# Editing a nanobody against the RusA junction endonuclease

The residue that gives this site its character is an arginine on a target helix: long, positively charged, and set among small alanines. A binder here has to satisfy charge and cover greasy surface at once.

The target is RusA, a crossover junction endodeoxyribonuclease from Pseudomonadota, which cuts four-way DNA junctions. The binder is a nanobody. Structures and outcomes alike come from a prediction model, not from measurement, and may not reflect real binding.

Target: MIRLSIPFPPSTNRIWRHVGAKVLLSKEGRAYRARVAEAVMIARVQGLGRAPVVLTIHASMPDARRRDLDNLLKAAQDAMQAARLYEDDSQIVDLRIRRAGIDRVNPRLDVVLEAA

Starting nanobody: QVQLQESGGGLVQAGGSLRLSCAVSGITVSDSVMYWYRQAPGKQRELVAIIFDDGKKFYADSAKGRFTISRDNTKNTVYLQMDNLKPEDTAVYYCNAFIDKPTYWGQGTQVTVSS

This is the structural model for those sequences.
Amino acid sequence: MIRLSIPFPPSTNRIWRHVGAKVLLSKEGRAYRARVAEAVMIARVQGLGRAPVVLTIHASMPDARRRDLDNLLKAAQDAMQAARLYEDDSQIVDLRIRRAGIDRVNPRLDVVLEAA
Amino acid sequence: QVQLQESGGGLVQAGGSLRLSCAVSGITVSDSVMYWYRQAPGKQRELVAIIFDDGKKFYADSAKGRFTISRDNTKNTVYLQMDNLKPEDTAVYYCNAFIDKPTYWGQGTQVTVSS
């Protein structure tokens, strides 16, 4: 069982930038990946390798604006993969995401990863 | 289509240095986020270093101060300079390119640090 907090992700439209036909990470997208890697390093957690993963996320929202919960997932899943919590997000066999309220001072995702 | 090939591993005495290379074809390293990972026997693969497309770098605690990630965009190649090597650095080292799916991995290069 791995427990850690990671930053609340930027919106999907701020993660990516378009350069001609290419889709690249924006400055916010790169910063998000670096912040998640730091959180994993500070927590000193080992990843789950290629095991099936049960992922639970509690989202502490930055404000009262409506957001689709599934829009939080892409940046977070990619960043957790890049930090080696798992090798590929296709390993996630059970995914739950819930709003946990608003925290204007520390918006975040509290994540729990377990081997299935 | 996309290929990553690590090289530069080998046997080295503790305190020594190695430079690993990751030659990339099929994608441009300066458009990608490039990673070095390592896997020691009996352990999970762990992050060592990142170089982002804008050249910003990130290092795991185990690598800070001893390892340097860099790239040469004209050769489409990423490097890991490893100094003051220790036996606990013994592992297979992998490079990886990942910005969005799919992910791309090399075959790995063995680094063995003798006491």
């Amino acid at each position: 069982m791995i427990r850690l907090s990671i930053p609340f992700p930027p919106s999907t439209n701020r993660i990516w930038r378009h350069v001609g036909a290419k889709v690249l990470l924006s400055k916010e997208g790169r910063a998000y990946r670096a912040r998640v890697a730091e959180a994993v390093m500070i927590a000193r957690v080992q990843g789950l390798g290629r095991a099936p993963v049960v992922l639970t996320i509690h989202a502490s929202m930055p404000d009262a604006r409506r957001r689709d919960l599934d829009n939080l997932l892409k940046a977070a899943q990619d960043a957790m993969q890049a930090a080696r919590l798992y090798e590929d997000d296709s390993q996630i066999v059970d995914l739950r995401i819930r709003r946990a309220g608003i925290d204007r001072v520390n918006p975040r995702l509290d994540v729990v990863l377990e081997a299935a | 289509q996309v290929q990553l090939q690590e090289s530069g591993g080998g046997l080295v005495q503790a305190g020594g240095s190695l430079r690993l290379s990751c030659a990339v074809s099929g994608i441009t390293v300066s458009d990608s986020v490039m990673y070095w990972y390592r896997q020691a026997p009996g352990k999970q693969r762990e992050l060592v270093a990142i170089i982002f497309d804008d050249g910003k770098k990130f290092y795991a605690d185990s690598a800070k101060g001893r390892f340097t990630i860099s790239r040469d965009n004209t050769k489409n190649t990423v490097y890991l300079q490893m100094d003051n090597l220790k036996p606990e650095d013994t592992a297979v080292y992998y490079c990886n390119a990942f910005i969005d799916k799919p992910t791309y991995w090399g075959q790995g290069t063995q680094v063995t640090v003798s006491s």

Numbering runs sequentially along each chain as shown, not by an antibody scheme.

That arginine is the target's R33. In the starting pose, the nanobody's F52 (CDR2) lay against R33 and A34, and D53 against R30. F58 (CDR2) covered A37, E38 and M41. Y35 (CDR1) touched A82. In CDR3, F98 met R33, Q81 and A82, the backbone of I99 hydrogen-bonded to R33, and K101 formed a salt bridge with D89.

Each variant below was built on the working design, the best so far, and replaced it only if predicted binding improved.

## F52V and D53N

This variant shortened F52 to valine and turned D53 into asparagine, and predicted binding was sharply reduced. F52 had covered R33 and A34, while D53 sat against R30; the model placed neither replacement with confidence. One likely factor is charge: asparagine is neutral, so it offers R30 less than aspartate does. The starting design stayed in place.

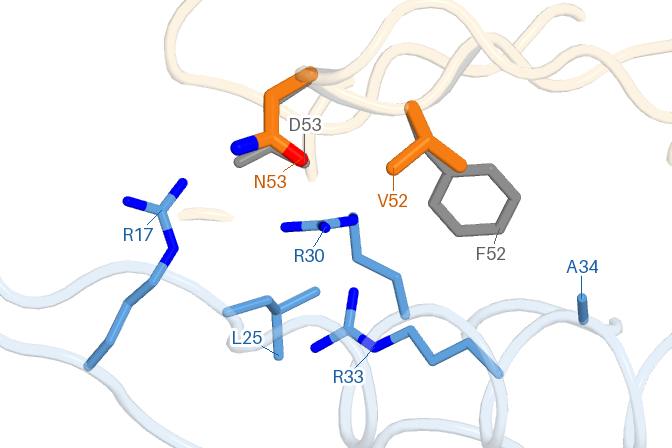
F52V and D53N laid onto the earlier design's pose, with the old side chains gray, the new ones orange and target residues including R30, R33 and A34 blue. Here and below, any dashes link polar atoms that lie close in one sampled model; the text counts only contacts that most of the models share.

## K56V, F58L and F98L

With K56V and F58L in CDR2 and F98L in CDR3, predicted binding was improved, and this became the working design. L58 kept all of F58's neighbors: A37, E38 and M41. L98 held on to Q81 and A82 but gave up R33. V56 lightly touched A34, where K56 had no lasting partner, and the binder's L47 gained M41 as the pose shifted. Trading a charged side chain for an apolar one beside alanine may have helped, though the three mutations were not separated.

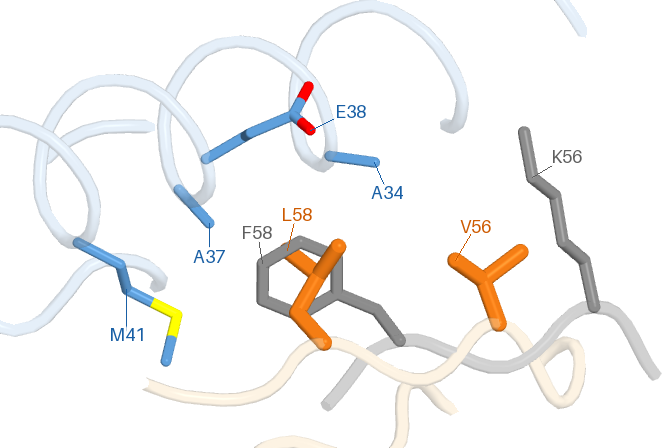
K56V and F58L beside the target's A34, A37, E38 and M41.

## L58T and L98V

Here L58 became threonine and L98 became valine, and predicted binding was reduced. Before the change, L58 covered A37, E38 and M41, and L98 lay on Q81 and A82. Neither new side chain settled into a reliable position. Threonine is smaller and more polar than leucine, probably a poor trade next to A37 and M41. The working design was kept.

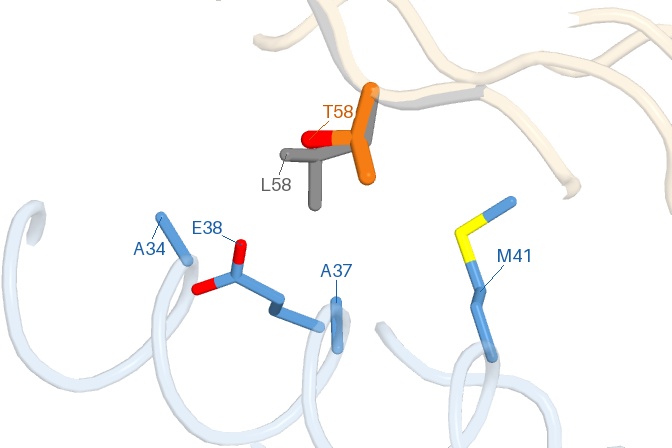
L58T laid onto the earlier design's pose, near the target's A34, A37, E38 and M41.

## L58A, Y59L and L98P

The mutations L58A, Y59L and L98P left predicted binding sharply reduced. Y59 had made only light contact with M41, so the larger stakes were at L58, over A37, E38 and M41, and at L98, on Q81 and A82. The model was unsure of all three new residues. Alanine probably has too little side chain to cover what leucine covered. The working design did not change.

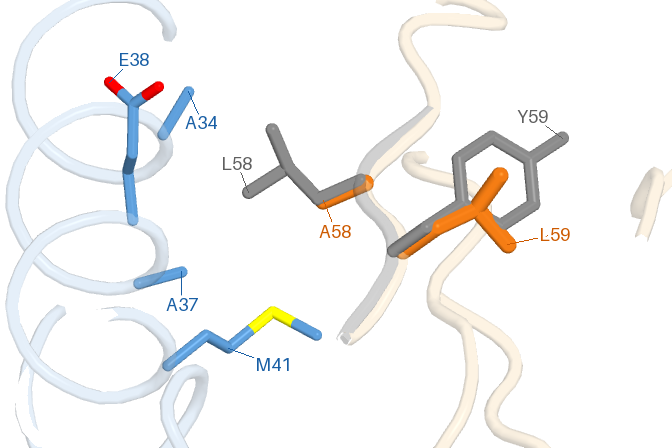
L58A and Y59L laid onto the earlier design's pose, near the target's A34, A37, E38 and M41.

## L58Y and L98E

In this variant L58 became tyrosine and L98 glutamate; predicted binding was sharply reduced. Both positions lost their dependable contacts, L58 with A37, E38 and M41, and L98 with Q81 and A82. An aromatic ring at 58 was not new, since the starting design had phenylalanine there. The charge that glutamate brought to an apolar contact with A82 is a more likely problem. The working design remained as it was.

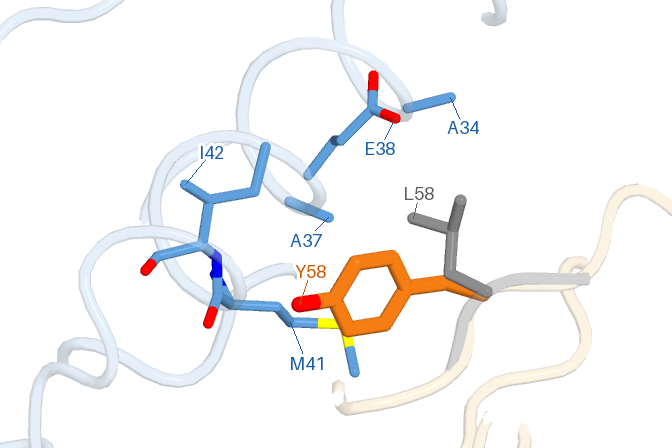
L58Y laid onto the earlier design's pose, near target residues including A37, E38 and M41.

## D54W, Y59P and N96R

D54W and Y59P in CDR2 were joined by N96R in CDR3, and predicted binding was sharply reduced. D54 had rested against R30, Y59 had brushed M41, and N96 had hydrogen-bonded to R84. None of the replacements was placed with confidence. Arginine at 96 would bring a positive charge toward the target's own R84, a plausible source of repulsion. The variant was not carried forward.

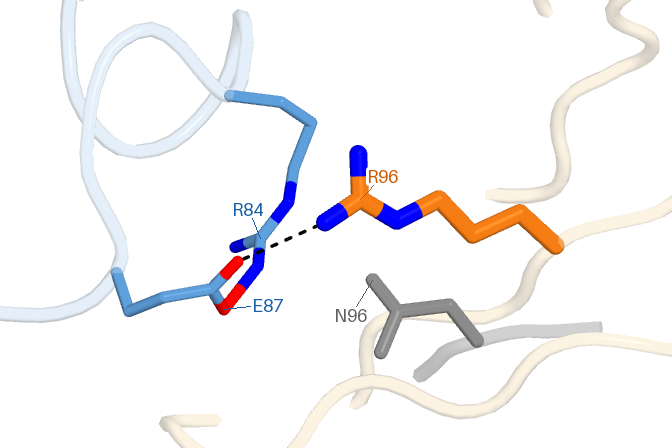
N96R beside the target's R84 and E87.

## Y35A and T103H

Y35 became alanine and T103 histidine, and predicted binding was sharply reduced. In the working design, Y35's side chain hydrogen-bonded to the backbone of A82 and lay against A82 and R84. T103 touched R84 and hydrogen-bonded to E87. The model could not place either substitute reliably. Alanine's side chain cannot form a hydrogen bond, which probably contributed. The working design stood.

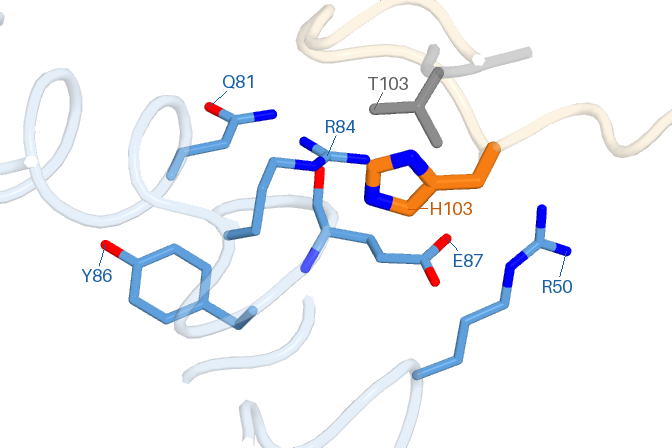
T103H laid onto the earlier design's pose, near target residues including Q81, R84 and E87.

## Y59W, L98Q and K101R

This variant combined Y59W with L98Q and K101R, and predicted binding was reduced. Y59 had touched M41 lightly, L98 had covered Q81 and A82, and K101 had paired with the acid D89. All three new residues were left without a trustworthy position. Arginine keeps lysine's positive charge, so lost charge does not explain this result. Glutamine's polarity beside A82 may have counted against it. The working design carried on.

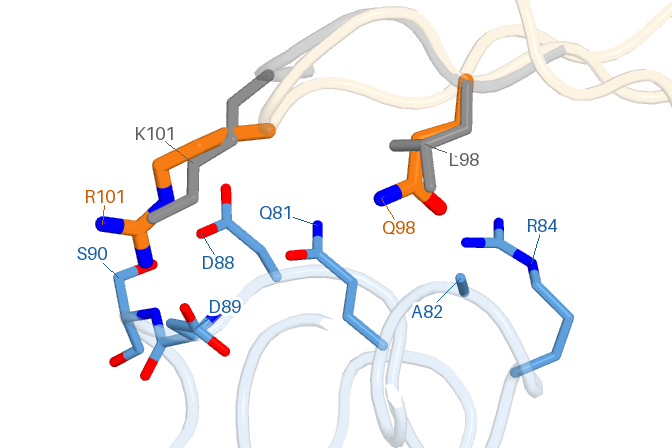
L98Q and K101R laid onto the earlier design's pose, near target residues including Q81, A82 and D89.

## Y35L, D100H and K101H

Y35L changed CDR1, D100H and K101H changed CDR3, and predicted binding was sharply reduced. At stake were Y35's hydrogen bond to the A82 backbone, its contact with A82 and R84, and K101's salt bridge with D89. D100 had made only slight contact with Q81. Leucine at 35 is greasy enough but has no hydrogen-bonding group, a likely part of the loss. The working design was retained.

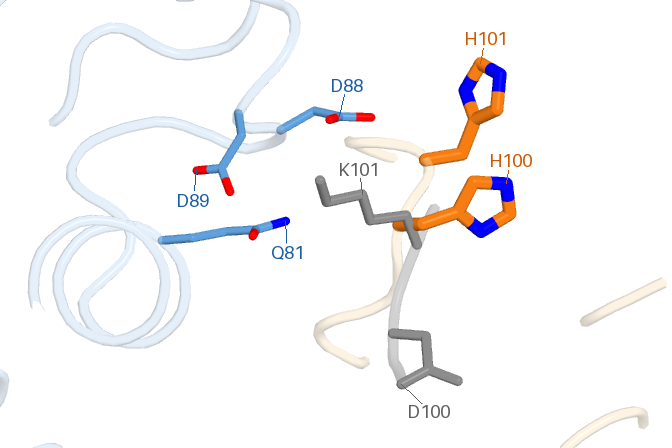
D100H and K101H laid onto the earlier design's pose, near the target's Q81, D88 and D89.

## Y35G, D100F and K101L

With Y35G, D100F and K101L, predicted binding was sharply reduced. The same three positions were involved: Y35 on A82 and R84, D100 near Q81, and K101 paired with D89. No new side chain found a position the model trusted. Leucine at 101 is uncharged and cannot pair with D89, which may be one reason among several. The working design was unchanged.

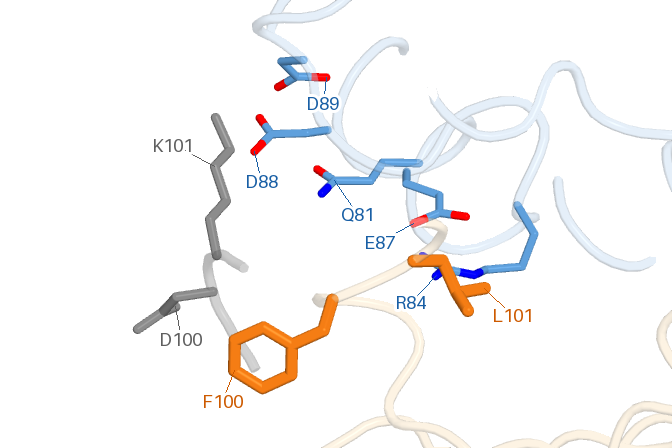
D100F and K101L laid onto the earlier design's pose, near target residues including Q81, R84 and D89.

## F52I, V56N and L98F

F52I and V56N altered CDR2, L98F restored the starting residue in CDR3, and predicted binding was sharply reduced. F52 had covered R33 and A34, V56 had grazed A34, and L98 had lain on Q81 and A82. All three contacts became uncertain. Because the starting design already carried F98, that mutation alone is an unlikely culprit. Polar asparagine facing A34 may have been unfavorable. The variant was set aside.

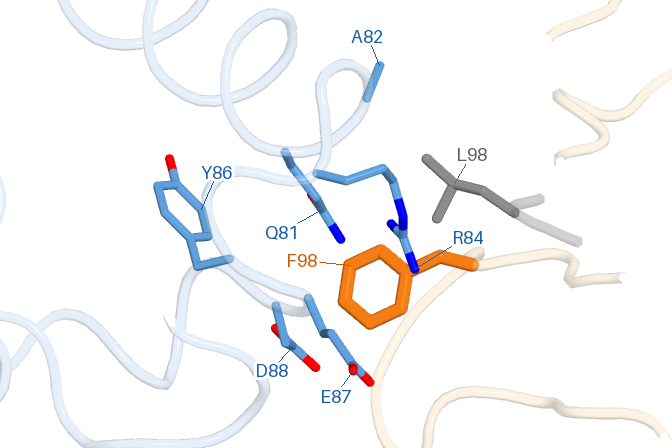
L98F laid onto the earlier design's pose, near target residues including Q81, A82 and R84.

## Y35V and Y59F

Y35 became valine and Y59 phenylalanine, and predicted binding was sharply reduced. Y59F removes only a hydroxyl, at a position that had barely met M41. Y35V removes the group that hydrogen-bonded to the A82 backbone, along with the ring beside A82 and R84. The second change looks the more costly, although the pair was never split. The working design held its place.

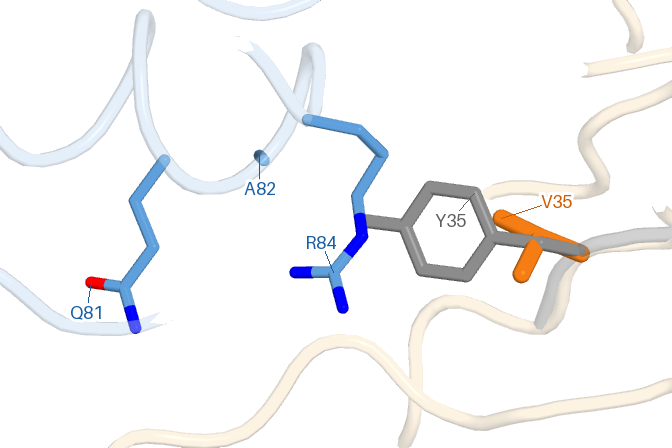
Y35V laid onto the earlier design's pose, near the target's Q81, A82 and R84.

## F52M, D53S and N96S

This variant carried F52M, D53S and N96S, and predicted binding was reduced. F52 had rested on R33 and A34, D53 had formed a salt bridge with R33, and N96 had hydrogen-bonded to R84. The model had no firm placement for any of the three successors. Serine is uncharged, so it cannot replace aspartate's salt bridge, a probable part of the loss. The working design stayed.

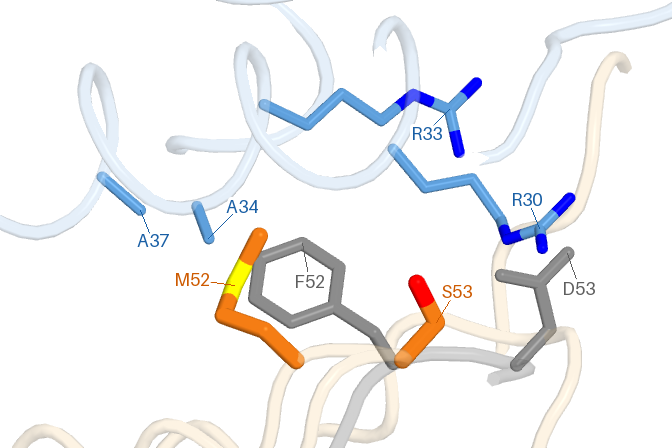
F52M and D53S beside the target's R30, R33, A34 and A37.

## L58K, Y59P and T103S

L58K and Y59P in CDR2, together with T103S in CDR3, left predicted binding sharply reduced. L58 had covered A37, E38 and M41, Y59 had touched M41 slightly, and T103 had met R84 and hydrogen-bonded to E87. These contacts were no longer dependable. Lysine's charge is probably ill-suited to the apolar surface of A37 and M41, even with the acid E38 nearby. The working design was not replaced.

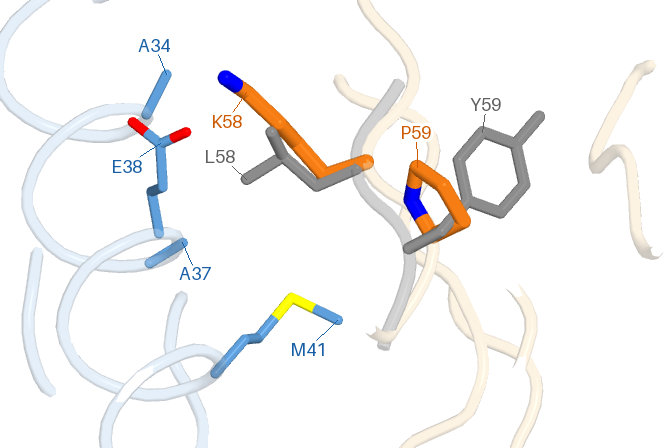
L58K and Y59P laid onto the earlier design's pose, near the target's A34, A37, E38 and M41.

## D54L and P102K

D54 became leucine and P102 lysine, and predicted binding was greatly improved, making this the working design. D54 had touched R30 alone; L54 reached K27, R30 and A31. The neighboring D53 now formed a salt bridge with R30, and V56 sat more firmly on A34. In exchange, Y37 lost R84 and R45 lost its salt bridge with E87. Leucine probably suits A31 and the carbon chains of K27 and R30. Residue 102 had no steady target contact before or after, so its share is unclear.

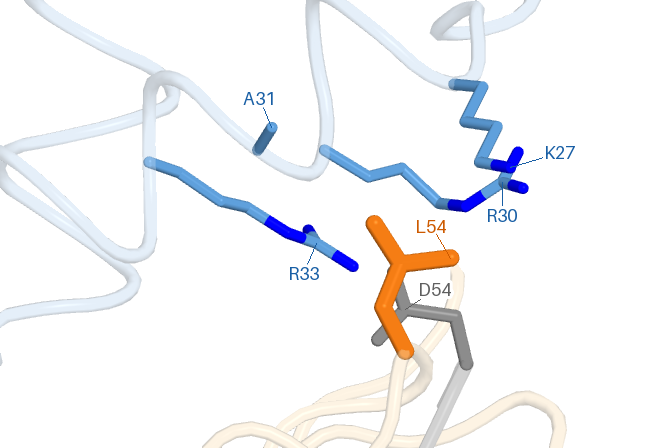
D54L beside the target's K27, R30, A31 and R33.

## F52L and K101D

F52 became leucine and K101 aspartate, and predicted binding was sharply reduced. F52 now covered A37 as well as R33 and A34, while K101 paired with D89 and hydrogen-bonded to Q81 through its backbone. Both replacements lacked a reliable position. Aspartate at 101 would set acid against acid at D89, a likely source of repulsion. The working design went on unaltered.

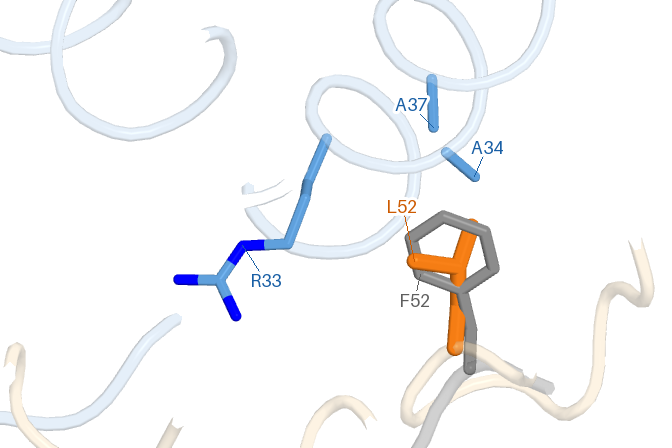
F52L beside the target's R33, A34 and A37.

## Y35N and F52W

Asparagine replaced Y35, tryptophan replaced F52, and predicted binding was sharply reduced. Y35 had hydrogen-bonded to the A82 backbone and lain against R84; F52 had covered R33, A34 and A37. Neither new residue was confidently placed. Asparagine can hydrogen-bond, but it is shorter than tyrosine and has no ring, which may be why it did not substitute. The working design was kept.

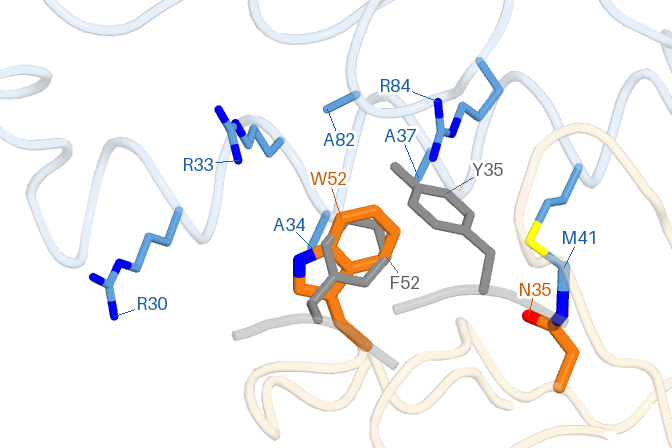
Y35N and F52W beside target residues including R33, A34, A82 and R84.

## Y35E and K101L

Y35E and K101L together left predicted binding sharply reduced. Y35 had joined the A82 backbone and R84, and K101 had joined Q81 and D89. The model lost confidence at both positions. Leucine cannot supply the charge for a salt bridge with D89, a plausible factor, but the contacts do not show which mutation mattered more. The working design remained.

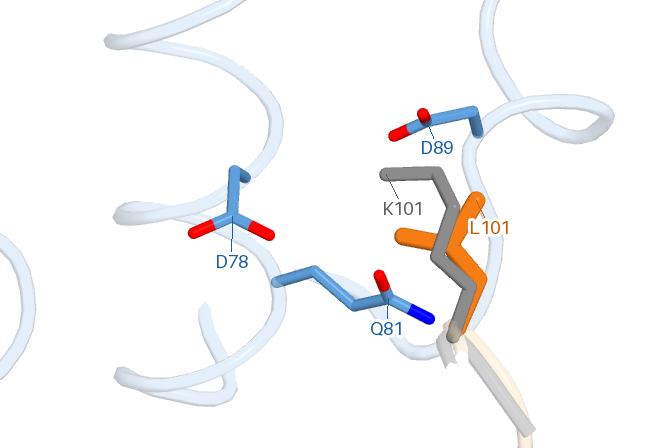
K101L laid onto the earlier design's pose, near the target's D78, Q81 and D89.

## F52I and L98Y

F52 became isoleucine and L98 tyrosine; predicted binding was improved, and the variant became the working design. I52 kept R33 and A37, left A34 and gained A82. Y98 stayed on Q81 and A82 and added a hydrogen bond to D78. As the pose shifted, D31 formed a salt bridge with R30, and V33 met R33 and A82. L47 and I50 let go of M41, and L54 let go of K27. Tyrosine's mix of ring and hydroxyl probably suits this spot, though the wider shift may matter as much.

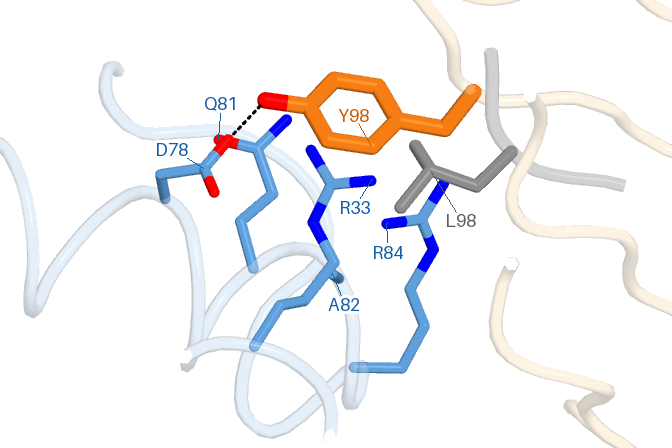
L98Y beside the target's R33, D78, Q81, A82 and R84.

## The best design

The variant with F52I and L98Y finished as the best design, its predicted binding greatly improved over the starting nanobody.

Final nanobody: QVQLQESGGGLVQAGGSLRLSCAVSGITVSDSVMYWYRQAPGKQRELVAIIIDLGVKLYADSAKGRFTISRDNTKNTVYLQMDNLKPEDTAVYYCNAYIDKKTYWGQGTQVTVSS

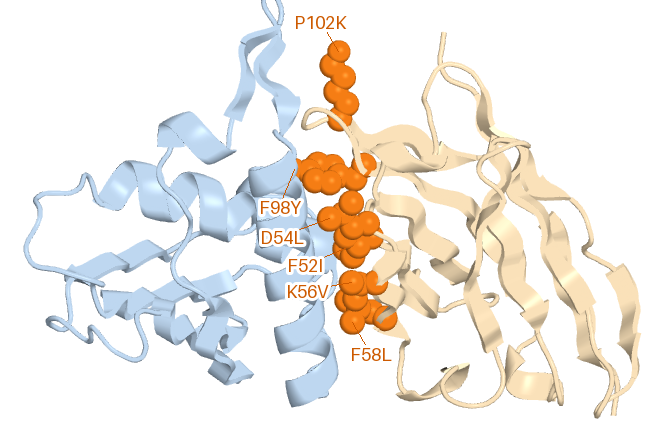
The whole final complex, with the target pale blue, the binder pale orange and the side chains that differ from the start shown as orange spheres.

## What this target wants from a binder

The predictions favor tyrosine at 35, where the side chain hydrogen-bonds to the A82 backbone and lies against A82 and R84. Alanine, leucine, glycine, valine, asparagine and glutamate all came with sharp losses, though always alongside another mutation.

Around R30 and R33, they favor acid next to grease. D53 pairs with both arginines in the final pose, and both neutral replacements accompanied losses. D31 adds a salt bridge with R30, while L54 covers R30, A31 and A34.

Along A34, A37 and M41, apolar side chains look best: valine at 56 and leucine at 58. Threonine, alanine, tyrosine and lysine at 58 all accompanied losses, so small, polar or charged groups are best avoided there. Position 52 depends on its partners, since isoleucine appeared in both a sharply reduced variant and the best one.

At 98, a large side chain that can lie on Q81 and A82 is favored, and tyrosine also reaches D78. Valine, proline, glutamate and glutamine accompanied losses. N96 hydrogen-bonds to R84, and extra positive charge there is a risk.

K101 is less certain. Every replacement coincided with reduced predicted binding, yet its salt bridge with D89 is not among the final pose's confident contacts. Keeping lysine is the cautious choice.